# Minibinder design against HspQ

The target is the heat shock protein HspQ from a Planctomycetota bacterium. The sequence used may represent one domain of it.

Target sequence: MEEKFKYTVGQLVEHQRYSYRGVVVSRDSSCQASSEWYEGNLTQPAREQPWYHVLVHGGDHSTYVAEENLREDTGGEQVIHPLAATFFMYFTEGRYTPREGASFPGAEG

The site spans the target's helices, strands and loops. It includes a nonpolar patch (P82, L83, F87, F104, P105), a polar stretch around D60 and H61, and an aromatic-rich region (Y18, Y20, W37, W51). The binder is a 79-residue miniprotein that approaches mainly through helices 1 and 4 and the loops after them.

Starting design: RVLTETEISYLFLRATTFLIYFTPKGATDEQLIDVMFEKIHKDLVRLYGFTPKEASEIVKKLRGDKARVKRNIAALKMG

Predicted structure:
């Protein structure tokens, strides 16, 4: 069910404050992080909105980002990340197509 | 037994995701790093089939990659 997500898995995004860009690899309808993590988060965005796991372009890491801190990346270029091929099969017209059966690891694991 | 960049990146992804959900109360960066590598050690044994001794040697090498460790710890704070 697609509720109120602004971004989809495979979409290119940019972080509004840190200006890094990346690709959405997973999304939650609300923040699923612990209170301890959230209290350490530098931007302190509302928990009651969509939050996205993003593979960061040019790095080997990922971030967990509130929807309000993202914007669409209109540059349309591929993301350089070691895990891009793990989660995605095609890049066409500025977006990635998710691999069927590939899943982002959850809290258990 | 040389891990690929994909395997290393996946181990770090799983560990940092774990920390997002289970951040220790009042943890310093050094304590976050310790938890991250405890998770990586478990995953090396359970998912990749290394012996505990082999996993410990791999963790020692990965902890020495200071730039990668710094990037992954900093990423926890950049949401």
């Amino acid at each position: 069910m697609e509720e109120k997500f602004k971004y989809t898995v495979g979409q290119l995004v940019e972080h509004q404050r840190y200006s890094y860009r990346g690709v959405v690899v997973s999304r939650d309808s609300s923040c699923q992080a612990s209170s301890e993590w959230y209290e350490g988060n530098l931007t302190q965005p509302a928990r009651e909105q969509p939050w996205y796991h993003v593979l960061v372009h040019g790095g080997d890491h990922s971030t967990y980002v509130a929807e309000e801190n993202l914007r669409e990346d209109t540059g349309g270029e591929q993301v350089i990340h070691p895990l891009a091929a793990t989660f995605f099969m095609y890049f066409t017209e500025g977006r990635y197509t998710p691999r069927e059966g590939a899943s982002f690891p959850g809290a258990e694991g | 037994r040389v891990l690929t960049e994909t395997e290393i990146s996946y181990l770090f992804l799983r560990a940092t995701t774990f920390l997002i959900y289970f951040t220790p109360k009042g943890a310093t960066d050094e304590q976050l790093i310790d938890v991250m590598f405890e998770k990586i050690h478990k995953d090396l044994v359970r998912l990749y089939g290394f012996t505990p001794k082999e996993a410990s040697e791999i963790v020692k090498k990965l902890r020495g990659d200071k730039a990668r460790v710094k990037r992954n710890i900093a990423a926890l704070k950049m949401g």

All structures and outcomes here are computational predictions, and none has been checked by experiment. Edits always refer to binder residues, and each design is built from and compared with the current lead, initially the starting design.

## 1. K39D and A75E

K39, in helix 2, only grazes target E108 and G109, while A75, in helix 4, rests against target H61. The pair of edits is computed to be unfavorable and is dropped.

E75 adds a hydrogen bond to H61, D39 has no lasting contact, and binder M78 loses target Y20. Extra negative charge may suit this acidic target poorly, though neither edit is tested alone.

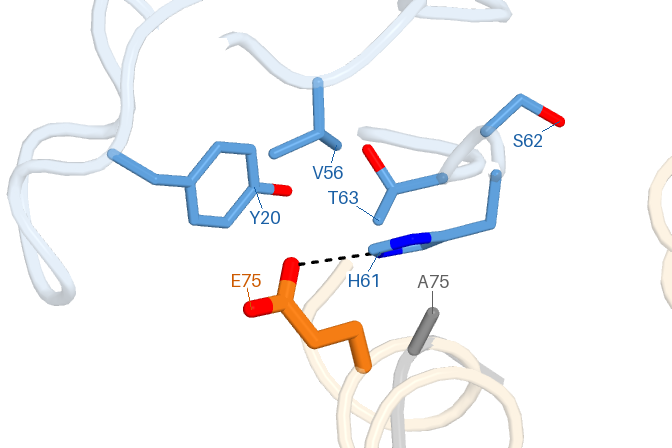
A75E near target Y20, H61 and T63, with the old side chain gray, the new one orange and target residues blue. Dashes in these pictures mark polar contacts in a single prediction; the text goes by what most predictions agree on, which may be fewer bonds.

## 2. Y10I and P24H

Y10, in helix 1, lies against target L83 and P105, and the loop residue P24 brushes target E36. This design ranks worse, so the lead stands.

I10 keeps L83 but not P105, and binder T6 loses its hydrogen bond to the target's P82 backbone. H24 remains peripheral. The shorter isoleucine may cover the nonpolar patch less well, but removing the proline could also matter.

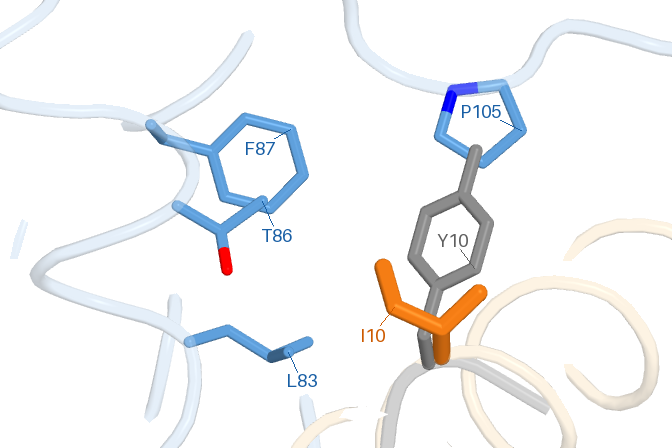
Y10I with target L83, F87 and P105.

## 3. M78E

M78, in the C-terminal tail, contacts target Y18 and Y20 and bonds to Y20 through its backbone. The computed effect is neutral, and methionine stays.

E78 retains Y18, gives up Y20 and makes a backbone hydrogen bond to target N41. The tail seems able to exchange one set of contacts for another.

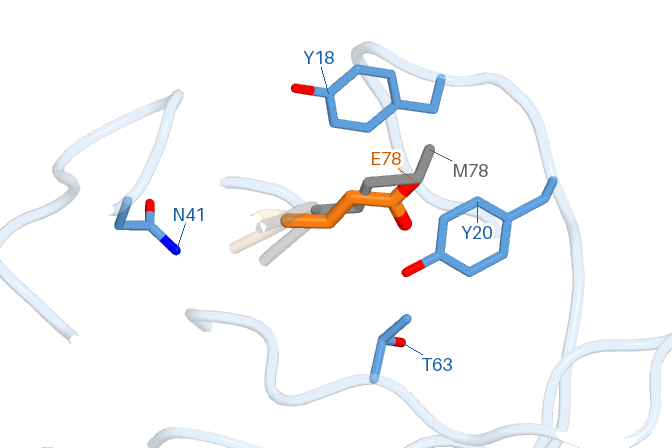
M78E with target Y18, Y20 and N41.

## 4. G79P

The terminal G79 hydrogen-bonds through its backbone to target H15 and N69. With proline here, the design ranks far better and becomes the current lead.

P79 preserves those bonds and sets its ring against target N41, P45 and W51. Binder M78 gains target T63 but loses its bond to Y20, and binder K77 lets go of target L42. Proline probably fills space that glycine leaves empty while making the tail less flexible.

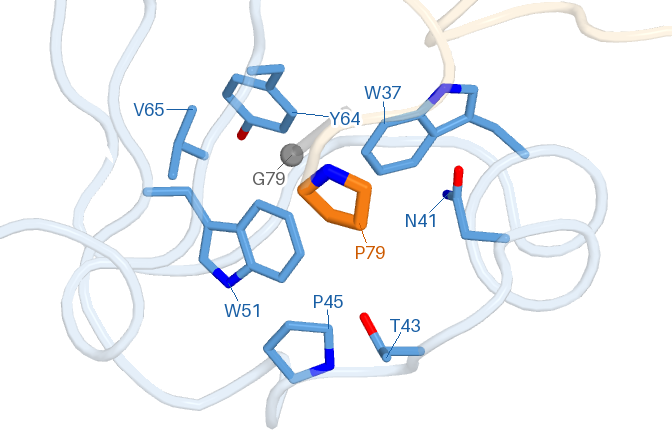
G79P among target W37, N41, P45 and W51.

## 5. E5P and N72P

E5, in helix 1, is at the edge of target P82, and N72, in helix 4, lightly touches target D60 and H61. The result is computed to be strongly unfavorable, and both edits are discarded.

Neither proline makes much contact, and binder M78 loses target Y20 and T63. Proline lacks the amide hydrogen needed for helical hydrogen bonding, so distortion is a likely cause, especially within helix 4.

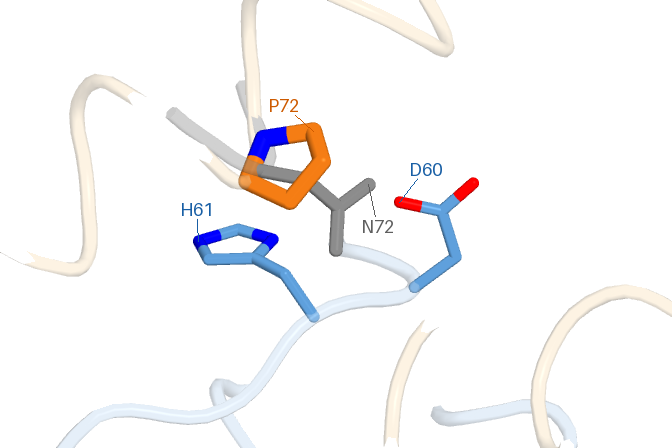
N72P beside target D60 and H61.

## 6. E5D

This edit shortens E5, which has only glancing contact with target P82. The ranking is essentially unchanged, and the lead keeps E5.

D5 sits more firmly against P82. Because the charge is the same and the position is peripheral, the difference probably matters little.

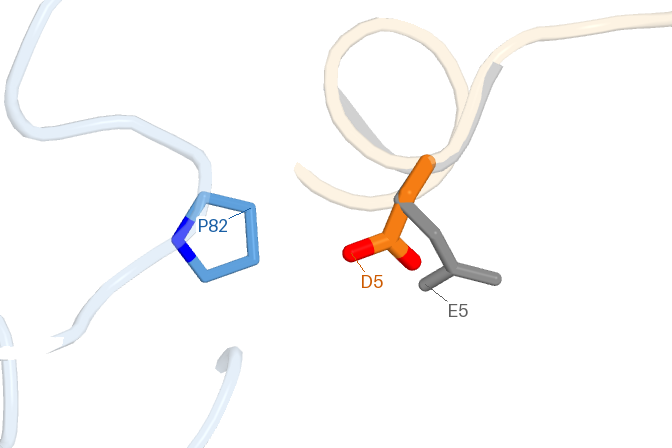
E5D next to target P82.

## 7. S9N and P79F

S9, in helix 1, touches target P82 and L83 and bonds to the target's D60 backbone. P79 nestles against target N41, P45 and W51 and bonds to H15 and N69. The design ranks far worse and is set aside.

N9 loses the D60 bond. F79 touches W37 and N41 but gives up P45, W51 and N69. Binder T6, Y10 and I20 also lose interactions, suggesting that one or both larger side chains disturb the overall fit.

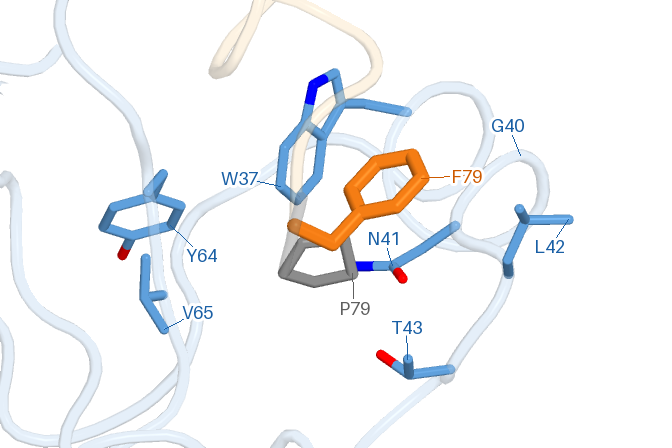
P79F with target W37, N41 and Y64.

## 8. L13F and T23P

L13, in helix 1, meets target L83, F104 and P105. T23, in the following loop, lies against target E36 and W37. Together the edits are computed to be unfavorable, leaving the lead as it is.

F13 additionally reaches target L55, S62 and F87, and P23 adds target S34, so the contacts do not explain the decline. Crowding at 13 or a constrained loop at 23 is possible.

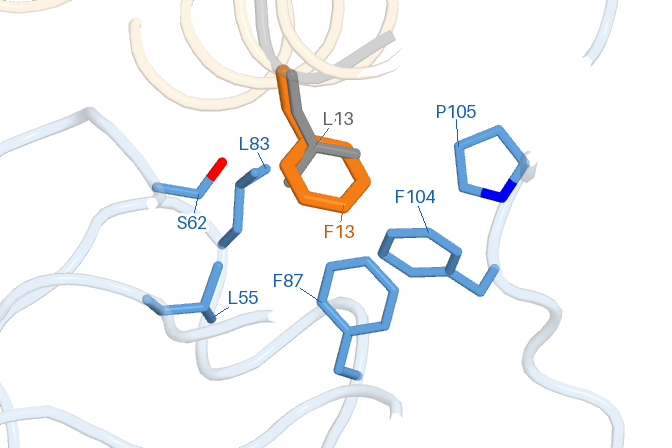
L13F among target L55, L83, F87, F104 and P105.

## 9. T23F and P79N

T23 contacts target E36 and W37, while P79 lies against target N41, P45 and W51. This design ranks about level with the lead and is not adopted.

F23 has the same partners as threonine. N79 touches W37, N41 and W51 and, although it loses H15, hydrogen-bonds with target T43, A66 and N69. A compact polar residue may substitute for proline, unless F23 is masking a cost.

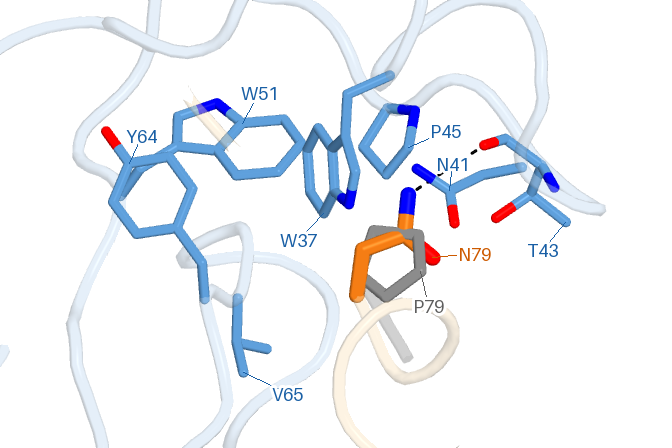
P79N with target W37, N41, T43 and W51.

## 10. N72H and A75G

In helix 4, N72 skims target D60 and H61, and A75 rests on H61. The combination is computed to be favorable, and both edits enter the current lead.

H72 lies against D60 and H61 and hydrogen-bonds to D60. G75 only brushes target H61, S62 and T63. Histidine may fit this polar stretch better, glycine may let the helix settle closer, or both may contribute.

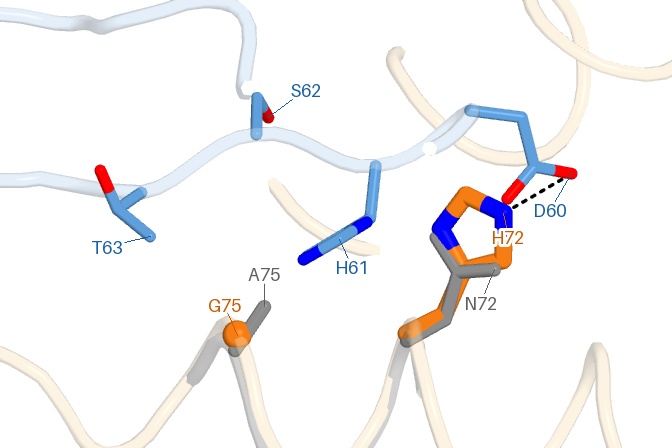
N72H and A75G facing target D60, H61, S62 and T63.

## 11. F22Y and T23G

In the loop after helix 1, F22 grazes target S34 and A107, and T23 contacts target E36 and W37. The ranking hardly moves, and neither edit is kept.

Y22 remains marginal, and G23 leaves W37. Binder Y21 trades contact with target A33 for a hydrogen bond to target D28. The threonine side chain appears dispensable in this setting.

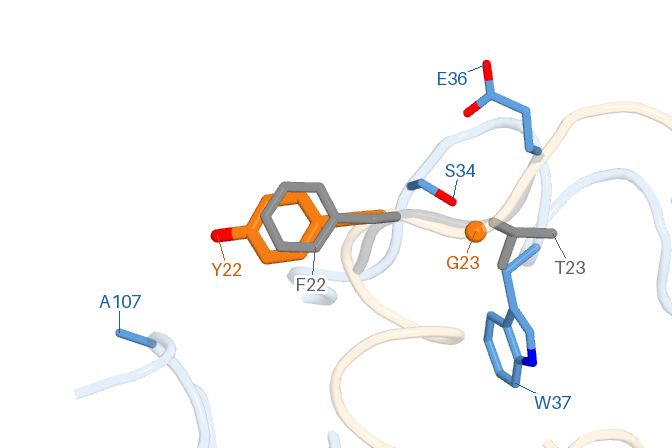
T23G and F22Y near target S34, E36, W37 and A107.

## 12. G75F

G75 sits close to target H61, S62 and T63 with little contact. Placing phenylalanine here ranks worse, so glycine remains.

F75 reaches target Y20, V56, H61 and T63, and its backbone bonds to T63, but binder M78 loses its own T63 contact. The ring may compete with the tail for room. With design 1, this suggests that position 75 suits a small residue.

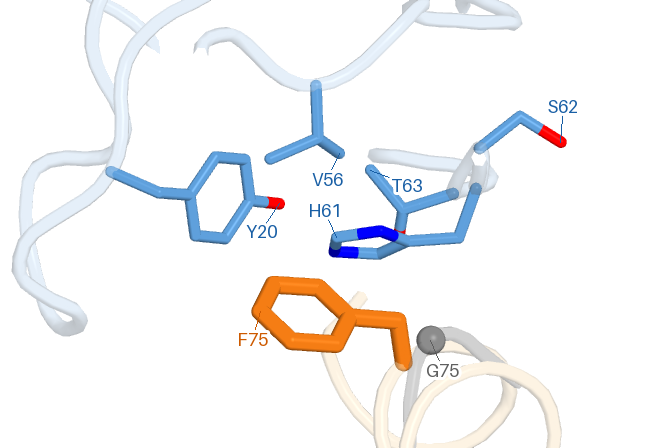
G75F among target Y20, V56, H61 and T63.

## 13. F18M and R71M

F18, in helix 1, has no persistent target contact. R71, in helix 4, forms a salt bridge with target D60 and touches H61. The pair is computed to be neutral and is not carried forward.

M18 also stays off the target, while M71 lies along target G59, D60 and H61. That packing, or new hydrogen bonds from binder T23 and K77, may offset the lost salt bridge.

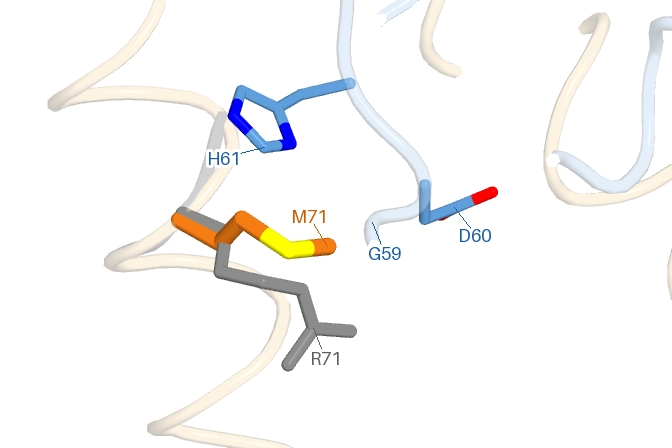
R71M beside target G59, D60 and H61.

## 14. T17S

T17, in helix 1, contacts target F104 and G106. Serine makes no clear difference to the ranking, and T17 is retained.

S17 keeps F104 and hydrogen-bonds to the G106 backbone, while binder S9 loses its bond to target D60. Gains and losses seem to balance, and threonine's methyl group does not look essential.

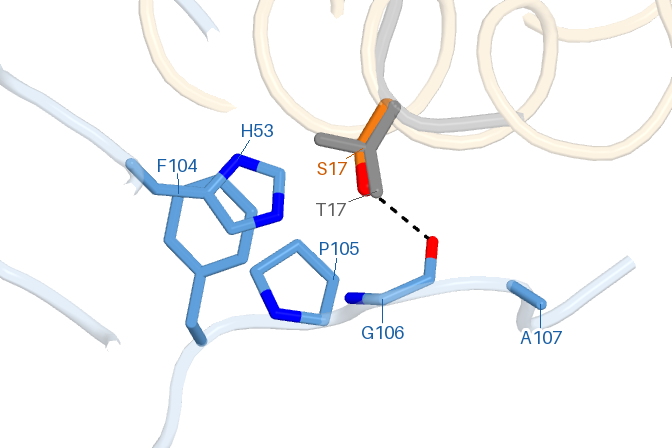
T17S with target F104, P105 and G106.

## 15. Y21L and T23F

Y21, at the end of helix 1, touches target Q32, A33, G106 and A107 and hydrogen-bonds to target H53. T23 lies against target E36 and W37. This design ranks better and takes over as the current lead.

L21 keeps only Q32. F23 retains E36 and W37 and adds a backbone bond to target S34, and binder P79 gains W37. A smaller residue at 21 might let the loop seat better. T23F also appears in the neutral design 9, but neither edit is isolated, so the credit belongs to the pair.

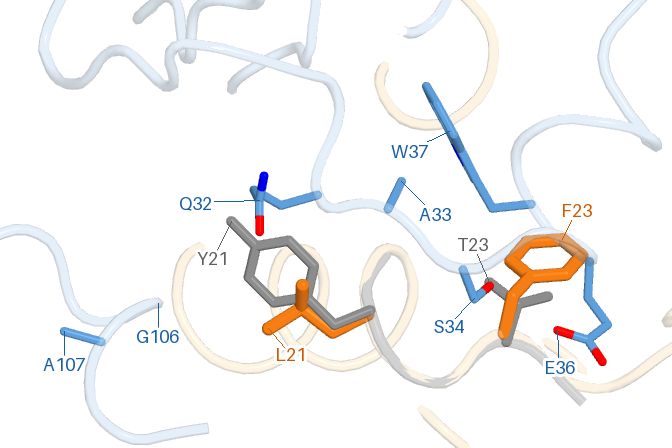
Y21L and T23F with target Q32, S34, E36 and W37.

## 16. L13H

L13 sits among target L83, F87, F104 and P105. Histidine is computed to be unfavorable here, and the lead keeps leucine.

H13 hydrogen-bonds to target S62 and the P105 backbone but loses L83 and F87, and binder T17 shifts from target F104 to G106. The new bonds probably fail to repay the cost of placing a polar ring in a nonpolar patch.

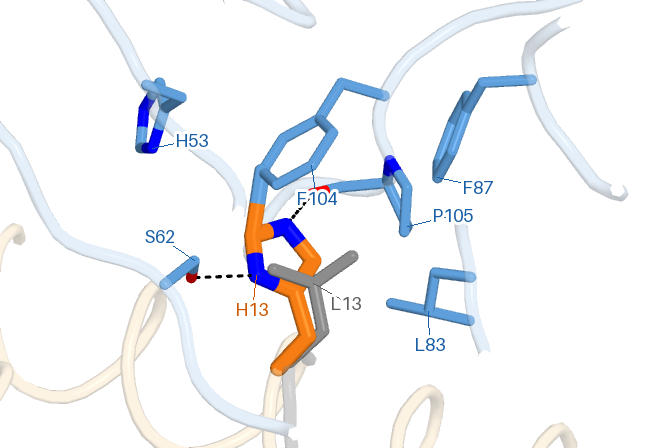
L13H among target S62, L83, F87, F104 and P105.

## 17. R68L

R68, in helix 4, forms a salt bridge with target D60. The design ranks about the same, so R68 stays.

L68 scarcely reaches D60, and binder H72 loses its hydrogen bond to it. Binder E5, however, is no longer near that like charge. Reduced repulsion may compensate, or binder R71 may be a sufficient partner for D60.

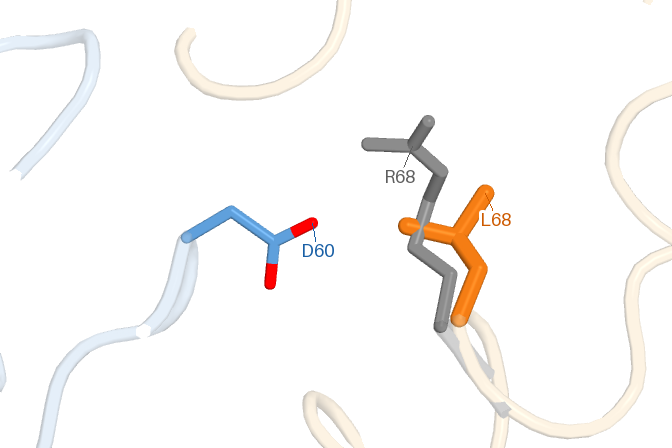
R68L near target D60.

## 18. M78K

M78 contacts target Y18, Y20 and T63 and bonds to target H15 through its backbone. The computed effect is negligible, and the lead is unchanged.

K78 keeps Y18 and the H15 bond but loses Y20 and T63. As in design 3, a long charged side chain is tolerated, perhaps because its aliphatic portion still covers Y18.

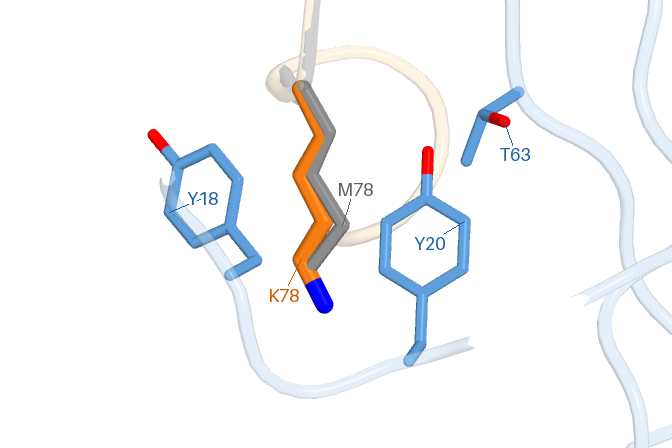
M78K with target Y18, Y20 and T63.

## The final design

The best design overall is design 15, which carries Y21L, T23F, N72H, A75G and G79P. It ranks far better than the start, and its interface is predicted with confidence.

Final sequence: RVLTETEISYLFLRATTFLILFFPKGATDEQLIDVMFEKIHKDLVRLYGFTPKEASEIVKKLRGDKARVKRHIAGLKMP

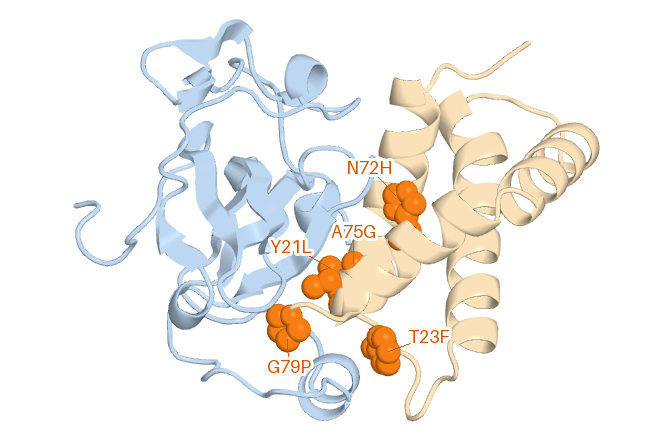
The final complex, with the target pale blue, the binder pale orange and side chains that differ from the start as orange spheres.

## What the predictions favor

The clearest preference is at the binder's C-terminus, where the predictions favor a compact residue against target W37, N41 and W51. Proline at 79 gives the largest gain. Asparagine may also serve, whereas the design with phenylalanine fares poorly. Position 78 accepts methionine, glutamate or lysine against target Y18.

On helix 1, leucine at 13 is favored for the target's L83, F87, F104 and P105 patch, with S9 and Y10 best left in place beside it. Binder I20, never edited, contacts target A33, W37 and Y64, and the pairing of L21 with F23 is favored nearby.

On helix 4, the predictions favor H72 together with G75 opposite target D60 and H61. Either arginine, at 68 or 71, appears replaceable while the other remains.

The changes to avoid are bulk at 75, a polar ring at 13 and, with less certainty because the edits are paired, proline within the helices and added negative charge at 39 and 75. Extra contacts alone are a poor guide, since a larger side chain can touch more of this target and still rank worse.